A binder for this site has to solve two chemical problems at once: covering exposed hydrophobic side chains, and accommodating the charged residues that border them. The target is DNA polymerase III subunit beta from Hyphomicrobiales, possibly a single domain of it, and the binder is a helical miniprotein of 85 residues.

Target sequence: MTTTSASLKPRSRAEVLDRLRSEADAVKALGVTSLYLFGSALRDEIGPASDVDVFVDYDPQGPFNAFDLVAAKRHLEEQLGVRVDLTTRRGLHPLIRAEVEKTALRVF

Starting binder: MSKRTKEFIEFLEEFVEDFKELLKEFEKGNKKALFRYYKKVGFLAYLDPDYPEFGPPYEDIKDIIESLKVFIKILKEIIEELKKQ

A model of the two together, with the target as the first chain:
Amino acid sequence: MTTTSASLKPRSRAEVLDRLRSEADAVKALGVTSLYLFGSALRDEIGPASDVDVFVDYDPQGPFNAFDLVAAKRHLEEQLGVRVDLTTRRGLHPLIRAEVEKTALRVF
Amino acid sequence: MSKRTKEFIEFLEEFVEDFKELLKEFEKGNKKALFRYYKKVGFLAYLDPDYPEFGPPYEDIKDIIESLKVFIKILKEIIEELKKQ
């Protein structure tokens, strides 16, 4: 049953990173050019209830749109087995963007 | 309705619930909800090009509360329009 492994929740930062990296080709195929991990998953051990916070870049002159963003979110949630809060770099409010960018970990 | 549109509606419904929860936290005076708010509020310009790209740079809890009520109303209207298709 292949969905059993997809429902296993990551238990560490390293496991979150490994899973995100393994999905790089699929996420790039949707139009994402880079992906960053931030927030609680970066700082703390991942608990079963923890969301995974990521932000992405994309080519603003290309065809990437809100539907593609949602497709990337859904794909990652299916593969990680936890909720993924996915946003864009510009979707970070200016009051927190500099600090988030400074501390985020580039996944690809 | 397409699978792509259904997934987008579900995403918007999740966004509405997140904003409702933020509203409850701010009404209780919980300032720790500010980071959660700032993670999400700038994304509205991506969903609705008539909105400011980053939303208002409010730090006053009263202004944030009123903004959240407006955002919830607009998102619900978008959801209803998408469901009519």
């Amino acid at each position: 049953m292949t969905t059993t492994s997809a429902s296993l929740k990551p238990r560490s930062r390293a496991e979150v990173l490994d899973r995100l990296r393994s999905e790089a080709d699929a996420v790039k195929a949707l139009g994402v050019t880079s992906l960053y991990l931030f927030g609680s998953a970066l700082r703390d051990e991942i608990g079963p209830a923890s969301d995974v916070d990521v932000f992405v870049d994309y080519d603003p002159q290309g065809p990437f749109n809100a539907f593609d963003l949602v497709a990337a979110k859904r794909h990652l949630e299916e593969q990680l087995g936890v909720r993924v809060d996915l946003t864009t770099r510009r979707g970070l409010h200016p009051l927190i963007r500099a600090e988030v960018e400074k501390t985020a970990l580039r996944v690809f | 309705m397409s699978k792509r549109t259904k997934e987008f509606i579900e995403f918007l419904e999740e966004f509405v619930e997140d904003f409702k929860e933020l509203l409850k936290e701010f009404e209780k005076g919980n300032k720790k909800a500010l980071f959660r708010y700032y993670k999400k509020v700038g994304f509205l310009a991506y969903l609705d090009p008539d909105y400011p790209e980053f939303g208002p740079p409010y730090e006053d809890i009263k202004d944030i509360i009123e903004s959240l009520k407006v955002f919830i109303k607009i998102l619900k209207e978008i959801i209803e329009e998408l469901k009519k298709q």

Nothing here has been tested at the bench: all structures and effects on binding come from a model. Each variant is compared with the parent sequence, meaning the best design up to that point.

Is the variant with methionine in place of Phe11 and histidine in place of Tyr38 a gain, a loss or neutral for binding?

Prediction: A loss. Met11 still meets the target's Val70 and Lys73, and His38 still lies against its His93, Leu95 and Ile96, but the backbone hydrogen bond to His93 disappears. The smaller, more polar ring may cover that patch less well.

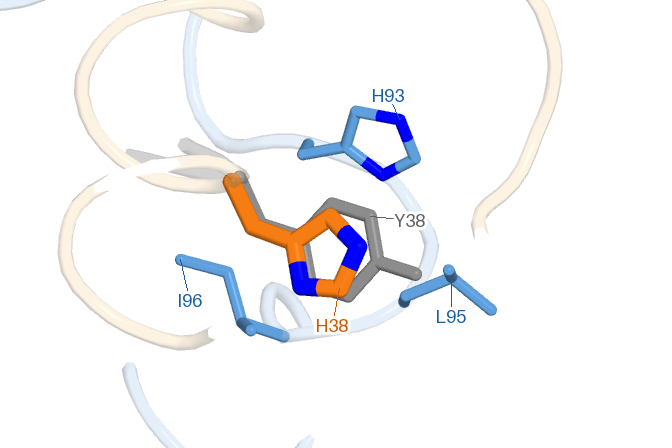
Histidine in place of Tyr38 beside the target's His93, Leu95 and Ile96, with the old side chain gray, the new orange and the target blue. Only one of the repeated predictions is pictured each time, with dashes for its possible hydrogen bonds; the discussion ignores those that don't recur across predictions.

Does the variant with tyrosines in place of Phe35 and Phe43 bind worse than the parent sequence?

Prediction: Yes, worse. Tyr35 keeps the target's Ile96 but loses Val100, and the binder's Tyr46 gives up a hydrogen bond to the backbone of target Asn65. Tyr43 stays on the target's Leu69 and adds Thr87 and a backbone hydrogen bond to Gly91, evidently without compensating.

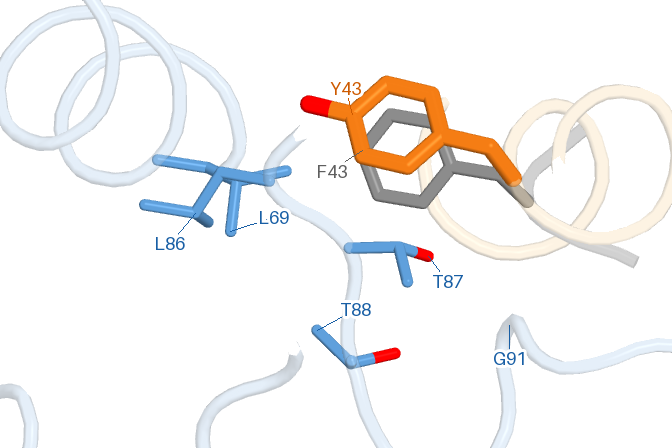
Tyrosine in place of Phe43, near the target's Leu69, Thr87 and Gly91.

Which better describes the variant with tyrosine in place of Phe35 and proline in place of Glu53: a stronger binder or a weaker one?

Prediction: Neither; it binds about equally. Tyr35 again loses the target's Val100, while the binder's position 53 has no lasting contact either way. This hints that the previous loss came from Tyr43, whose hydroxyl may be costly to bury.

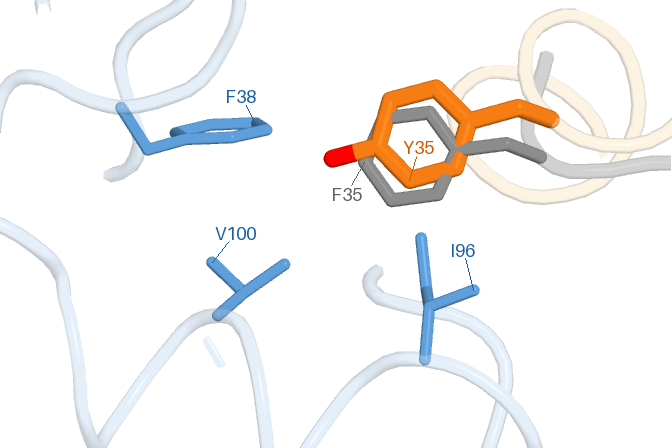
Tyrosine in place of Phe35, with the target's Phe38, Ile96 and Val100.

Do tyrosine in place of Lys39, threonine in place of Gly42 and valine in place of Tyr46 amount to a gain, a loss or no change?

Prediction: A loss of binding. Tyr39 forfeits the salt bridge to the target's Asp53, and Val46 trades the target's Tyr58, Asn65 and Ala66 for Leu69. Thr42 makes new hydrogen bonds, but the whole binder shifts, perhaps to accommodate a side chain where glycine had none.

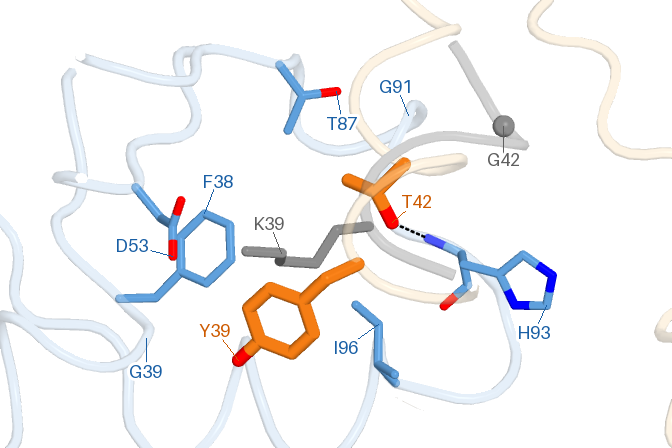
Tyrosine in place of Lys39 and threonine in place of Gly42, near the target's Phe38, Asp53, Thr87 and His93.

Is binding worse with leucine in place of Phe11 and tryptophan in place of Tyr46?

Prediction: No, it is better, and both mutations are carried forward. Leu11 preserves the contacts with the target's Val70 and Lys73. Trp46 keeps the target's Tyr58 and Ala66, extends over Leu69, Thr88, Arg90 and Gly91, and hydrogen bonds to Tyr58 and Thr88. Its broad ring with a polar NH is the likelier contributor, though the mutations arrive together.

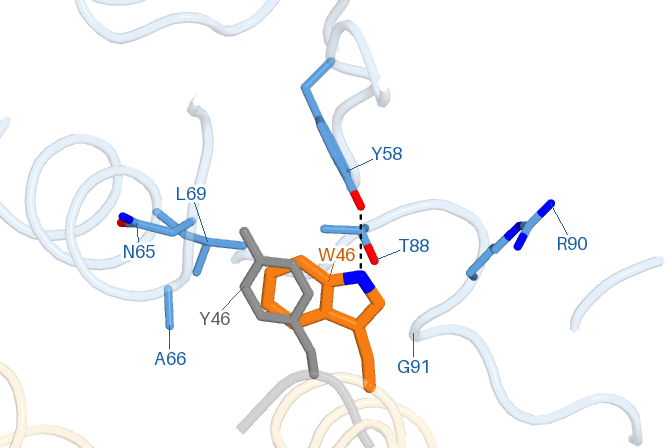
Tryptophan in place of Tyr46, among the target's Tyr58, Ala66, Leu69 and Thr88.

Is the binder stronger or weaker with methionine in place of Glu10, lysine in place of Glu14 and arginine in place of Phe43?

Prediction: Far weaker, and the model cannot place it reliably. In the parent sequence, Glu10 pairs with the target's Arg74, Glu14 with its Lys73 and Arg83, and Phe43 rests on its Leu69. Removing both acids and adding positive charge probably conflicts with these basic and hydrophobic surfaces.

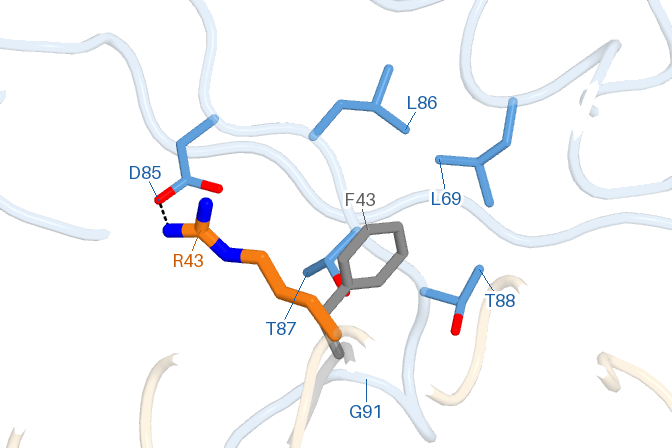
Arginine in place of Phe43, with the target's Leu69, Asp85 and Thr87.

Gain, loss or neutral: where does the variant with tyrosine in place of Phe8, tryptophan in place of Tyr38 and tyrosine in place of Trp46 fall?

Prediction: A large loss of binding. Positions 8 and 38 keep their partners, but Tyr46 lacks tryptophan's hydrogen bonds and no longer reaches the target's Ala66, Arg90 or Gly91. That is the clearest structural cost, though all three mutations may contribute.

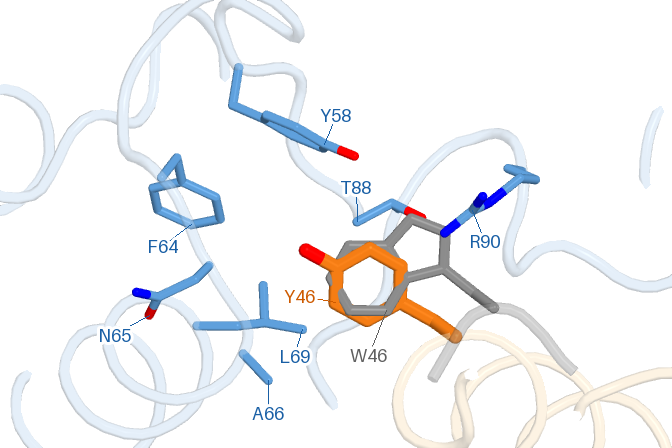
Tyrosine in place of Trp46, near the target's Tyr58, Leu69 and Thr88.

Does the variant with aspartate in place of Glu10 and serine in place of the binder's Tyr58 bind worse?

Prediction: No, it is about equivalent, and the parent sequence stays. The shorter Asp10 only grazes the target's Arg74, so that salt bridge seems dispensable. The binder's position 58 has no persistent contact before or after.

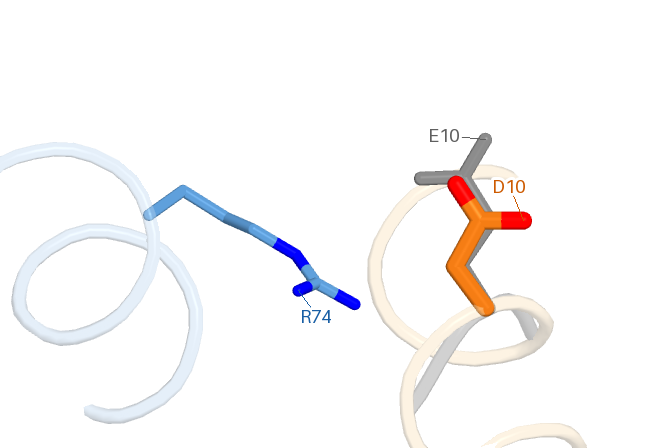
Aspartate in place of Glu10, beside the target's Arg74.

Do tyrosine in place of Asp18, isoleucine in place of Trp46 and asparagine in place of Gly55 make a stronger binder or a weaker one?

Prediction: A weaker one. Tyr18 gives up the salt bridge to the target's Arg83, Ile46 merely brushes its Thr88, and Asn55 loses glycine's backbone hydrogen bond to its His93. Any of these could account for the drop.

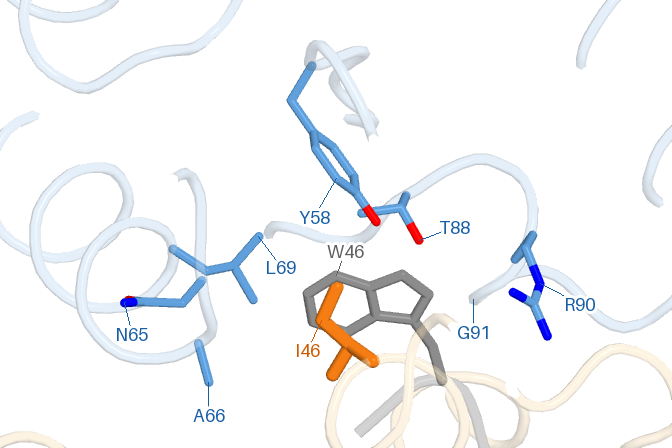
Isoleucine in place of Trp46, with the target's Tyr58, Leu69 and Thr88.

Is the variant with methionine in place of Thr5 and aspartate in place of Glu7 a gain, a loss or neutral?

Prediction: A gain in binding, and both join the parent sequence. The old residues in this first helix hardly reach the target. Met5 now lies against the target's Phe67 and Asp7 against its Arg74, plausibly helping by matching a greasy chain to a ring and an acid to a base.

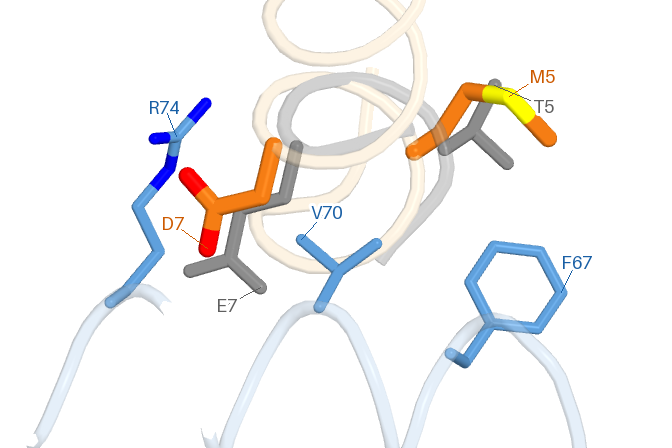
Methionine in place of Thr5 and aspartate in place of Glu7, with the target's Phe67, Val70 and Arg74.

Is binding worse with glutamine in place of Phe35, phenylalanine in place of Trp46 and alanine in place of Glu53?

Prediction: Yes, far worse. Polar Gln35 all but abandons the target's Phe38, Ile96 and Val100. Phe46 packs widely but cannot hydrogen bond to the target's Tyr58, and the binder's Lys39 loses its salt bridge to target Asp85. Position 53 remains off the interface.

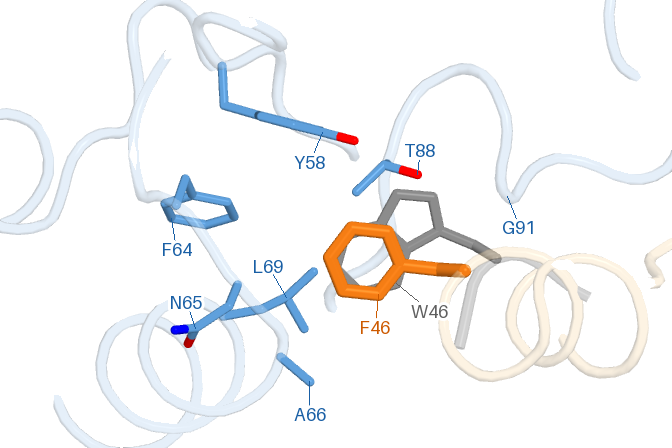
Phenylalanine in place of Trp46, among the target's Tyr58, Phe64, Ala66 and Leu69.

Which better describes the variant with leucine in place of Phe8 and glutamate in place of Tyr38: stronger or weaker?

Prediction: A much weaker binder. Both positions keep their partners, so the contacts alone do not explain it. Glu38 may pay for holding a charge against the target's Leu95 and Ile96, and Leu8 offers the target's Phe67 no aromatic face.

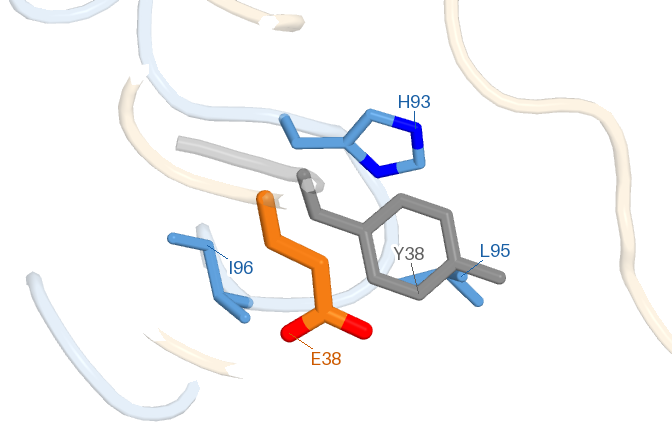
Glutamate in place of Tyr38, beside the target's His93, Leu95 and Ile96.

Do valine in place of Phe8 and asparagine in place of Phe43 bring a gain, a loss or no change?

Prediction: A large loss of binding. The smaller Val8 still touches the target's Phe67. Asn43 hydrogen bonds to the target's Thr87 but loses the packing on Leu69 and the backbone bond to Gly91, probably a poor exchange for a hydrophobic ring.

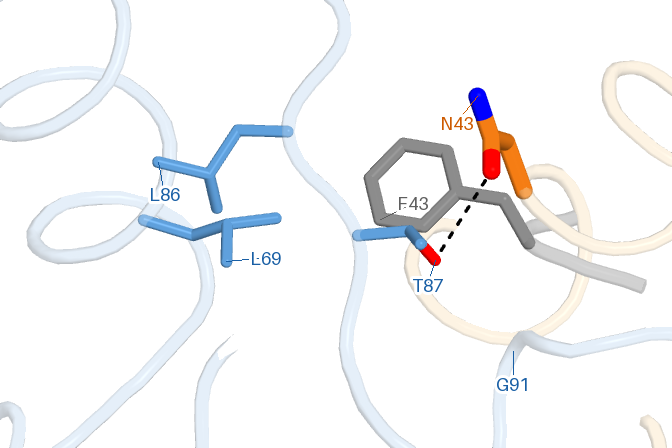
Asparagine in place of Phe43, near the target's Leu69, Thr87 and Gly91.

Does the variant with glutamine in place of Asp18, leucine in place of Tyr38 and isoleucine in place of Trp46 bind worse?

Prediction: Yes, much worse. Uncharged Gln18 cannot keep the salt bridge to the target's Arg83, and Ile46 loses the target's Tyr58 and Ala66. Leu38 retains tyrosine's neighbors.

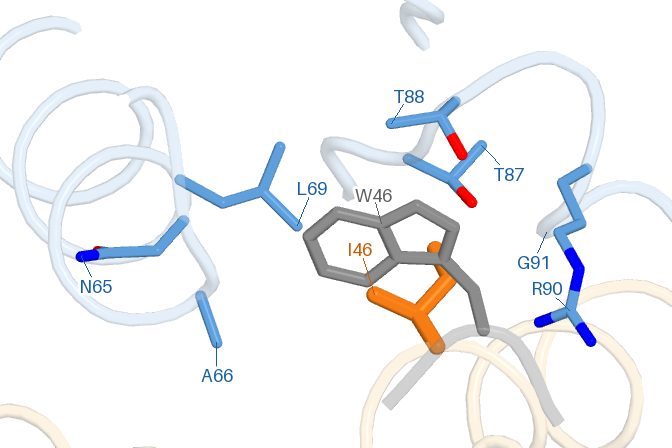
Isoleucine in place of Trp46, with the target's Leu69, Thr88 and Gly91.

Is the binder stronger or weaker with asparagine in place of Phe8, glutamine in place of Leu11 and leucine in place of Glu14?

Prediction: Far weaker, with no dependable bound structure. The mutations invert the first helix's chemistry. Polar groups replace the hydrophobic ones facing the target's Phe67 and Val70, while leucine replaces the acid bridging its Lys73, Arg74 and Arg83.

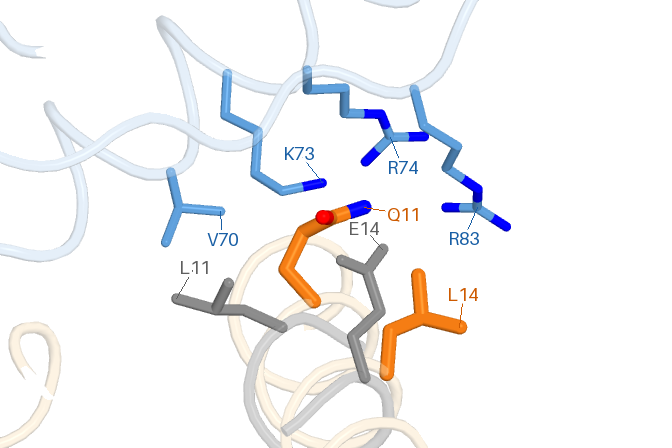
Glutamine in place of Leu11 and leucine in place of Glu14, with the target's Val70, Lys73, Arg74 and Arg83.

Is the variant with just leucine in place of Tyr38 and isoleucine in place of Trp46 a gain, a loss or neutral?

Prediction: A loss of binding. Leu38 holds its contacts, but Ile46 touches only the target's Gly91. The drop is smaller than when Gln18 accompanies this same pair, suggesting that Asp18's salt bridge matters.

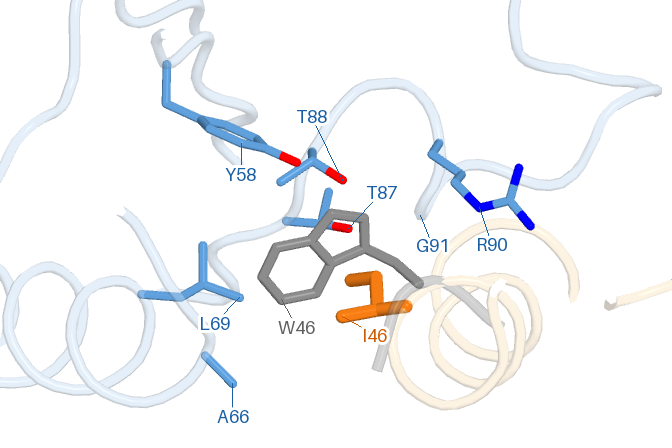
Isoleucine in place of Trp46, near the target's Tyr58, Leu69 and Gly91.

Is binding worse with tyrosine in place of Glu10 and valine in place of Gly42?

Prediction: Yes, it is worse. Tyr10 swaps a salt bridge for packing on the target's Arg74, and Val42 presses against its Gly91 and His93. Since Asp10 gives up that bridge without apparent cost, crowding at position 42 is a reasonable suspect, as it was with threonine.

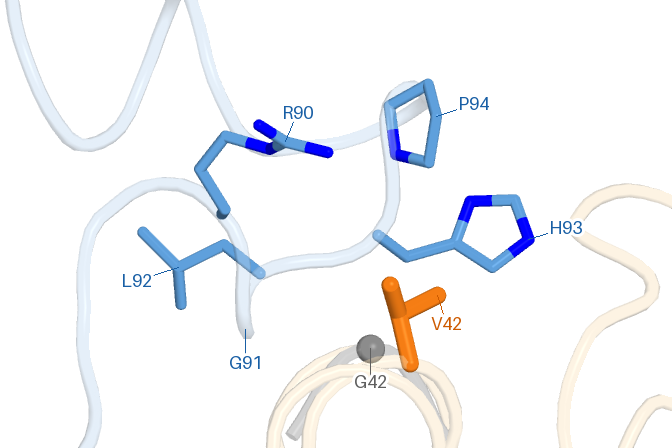
Valine in place of Gly42, beside the target's Gly91 and His93.

Do valine in place of Phe8 and glutamine in place of Trp46 give a stronger binder or a weaker one?

Prediction: A far weaker one. Gln46 hydrogen bonds to the target's Thr88 and touches Gly91, but leaves Tyr58, Ala66 and Leu69. Val8 stays on the target's Phe67, which the binder's Met5 loses, so hydrophobic cover thins at both ends of this contact.

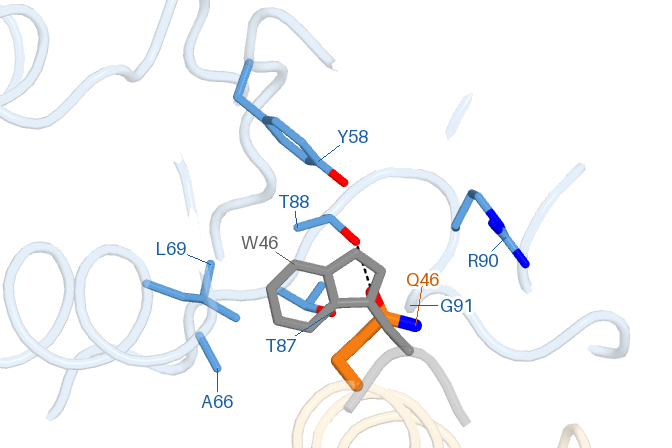
Glutamine in place of Trp46, with the target's Tyr58, Leu69, Thr88 and Gly91.

Gain, loss or neutral: where does the variant with phenylalanine in place of Asp48, glycine in place of Pro57 and leucine in place of Ser67 fall?

Prediction: A gain in binding, and all three are kept. The contacts do not explain it: Phe48, in a loop, and Leu67, in the third helix, stay off the interface, while Gly57 only skims the target's His93 and Leu95. An effect on the binder's own shape is possible.

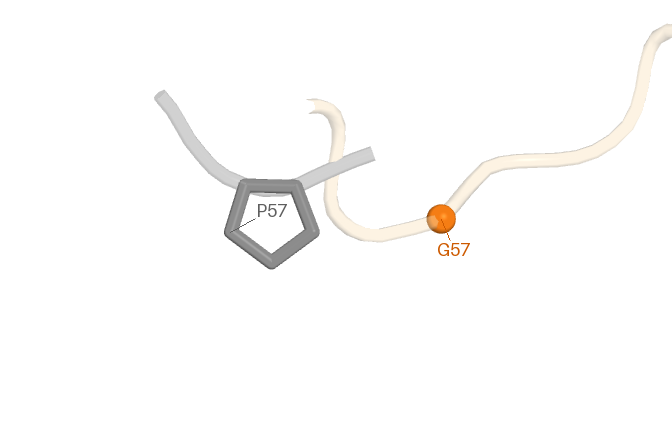
Glycine in place of Pro57, with the old binder laid onto the new pose and no target residue close enough to draw.

This variant is the best overall, with a confidently modelled interface and far better predicted binding than the start. It carries Met5, Asp7, Leu11, Trp46, Phe48, Gly57 and Leu67.

Final binder: MSKRMKDFIELLEEFVEDFKELLKEFEKGNKKALFRYYKKVGFLAWLFPDYPEFGPGYEDIKDIIELLKVFIKILKEIIEELKKQ

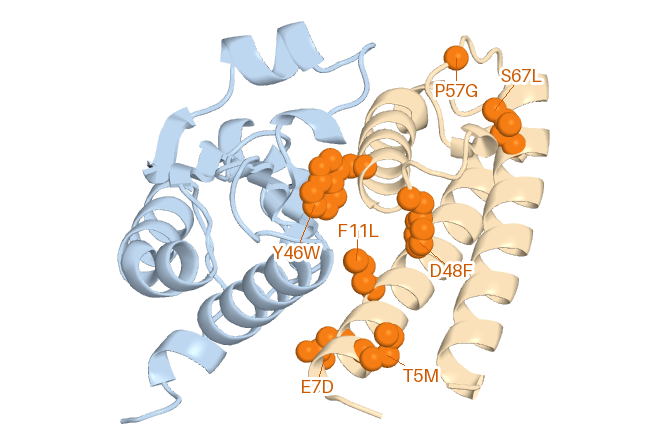
The final complex, with the target pale blue, the binder pale orange and side chains that differ from the start as orange spheres.

The predictions favor a second helix rich in aromatic residues. Tryptophan at 46 spans the target's Tyr58, Ala66, Leu69 and Thr88, and every variant replacing it fares worse. Phe43 covers the target's Leu69, Tyr38 its His93, Leu95 and Ile96, and Phe35 its Phe38, Ile96 and Val100, though tyrosine seems tolerated at 35. Glycine at 42 appears to leave needed room, and Lys39 and Lys40 pair with the target's acids.

On the first helix, they favor hydrophobic Met5 and Phe8 against the target's Phe67, Leu11 against its Val70, and acids at 7, 14 and 18 facing its basic Lys73, Arg74 and Arg83. Most of these preferences are inferred from combined mutations. The changes they argue against are polar or charged side chains on the hydrophobic patches, smaller residues at 8 or 46, branched ones at 42, and loss of the negative charge at 14 or 18.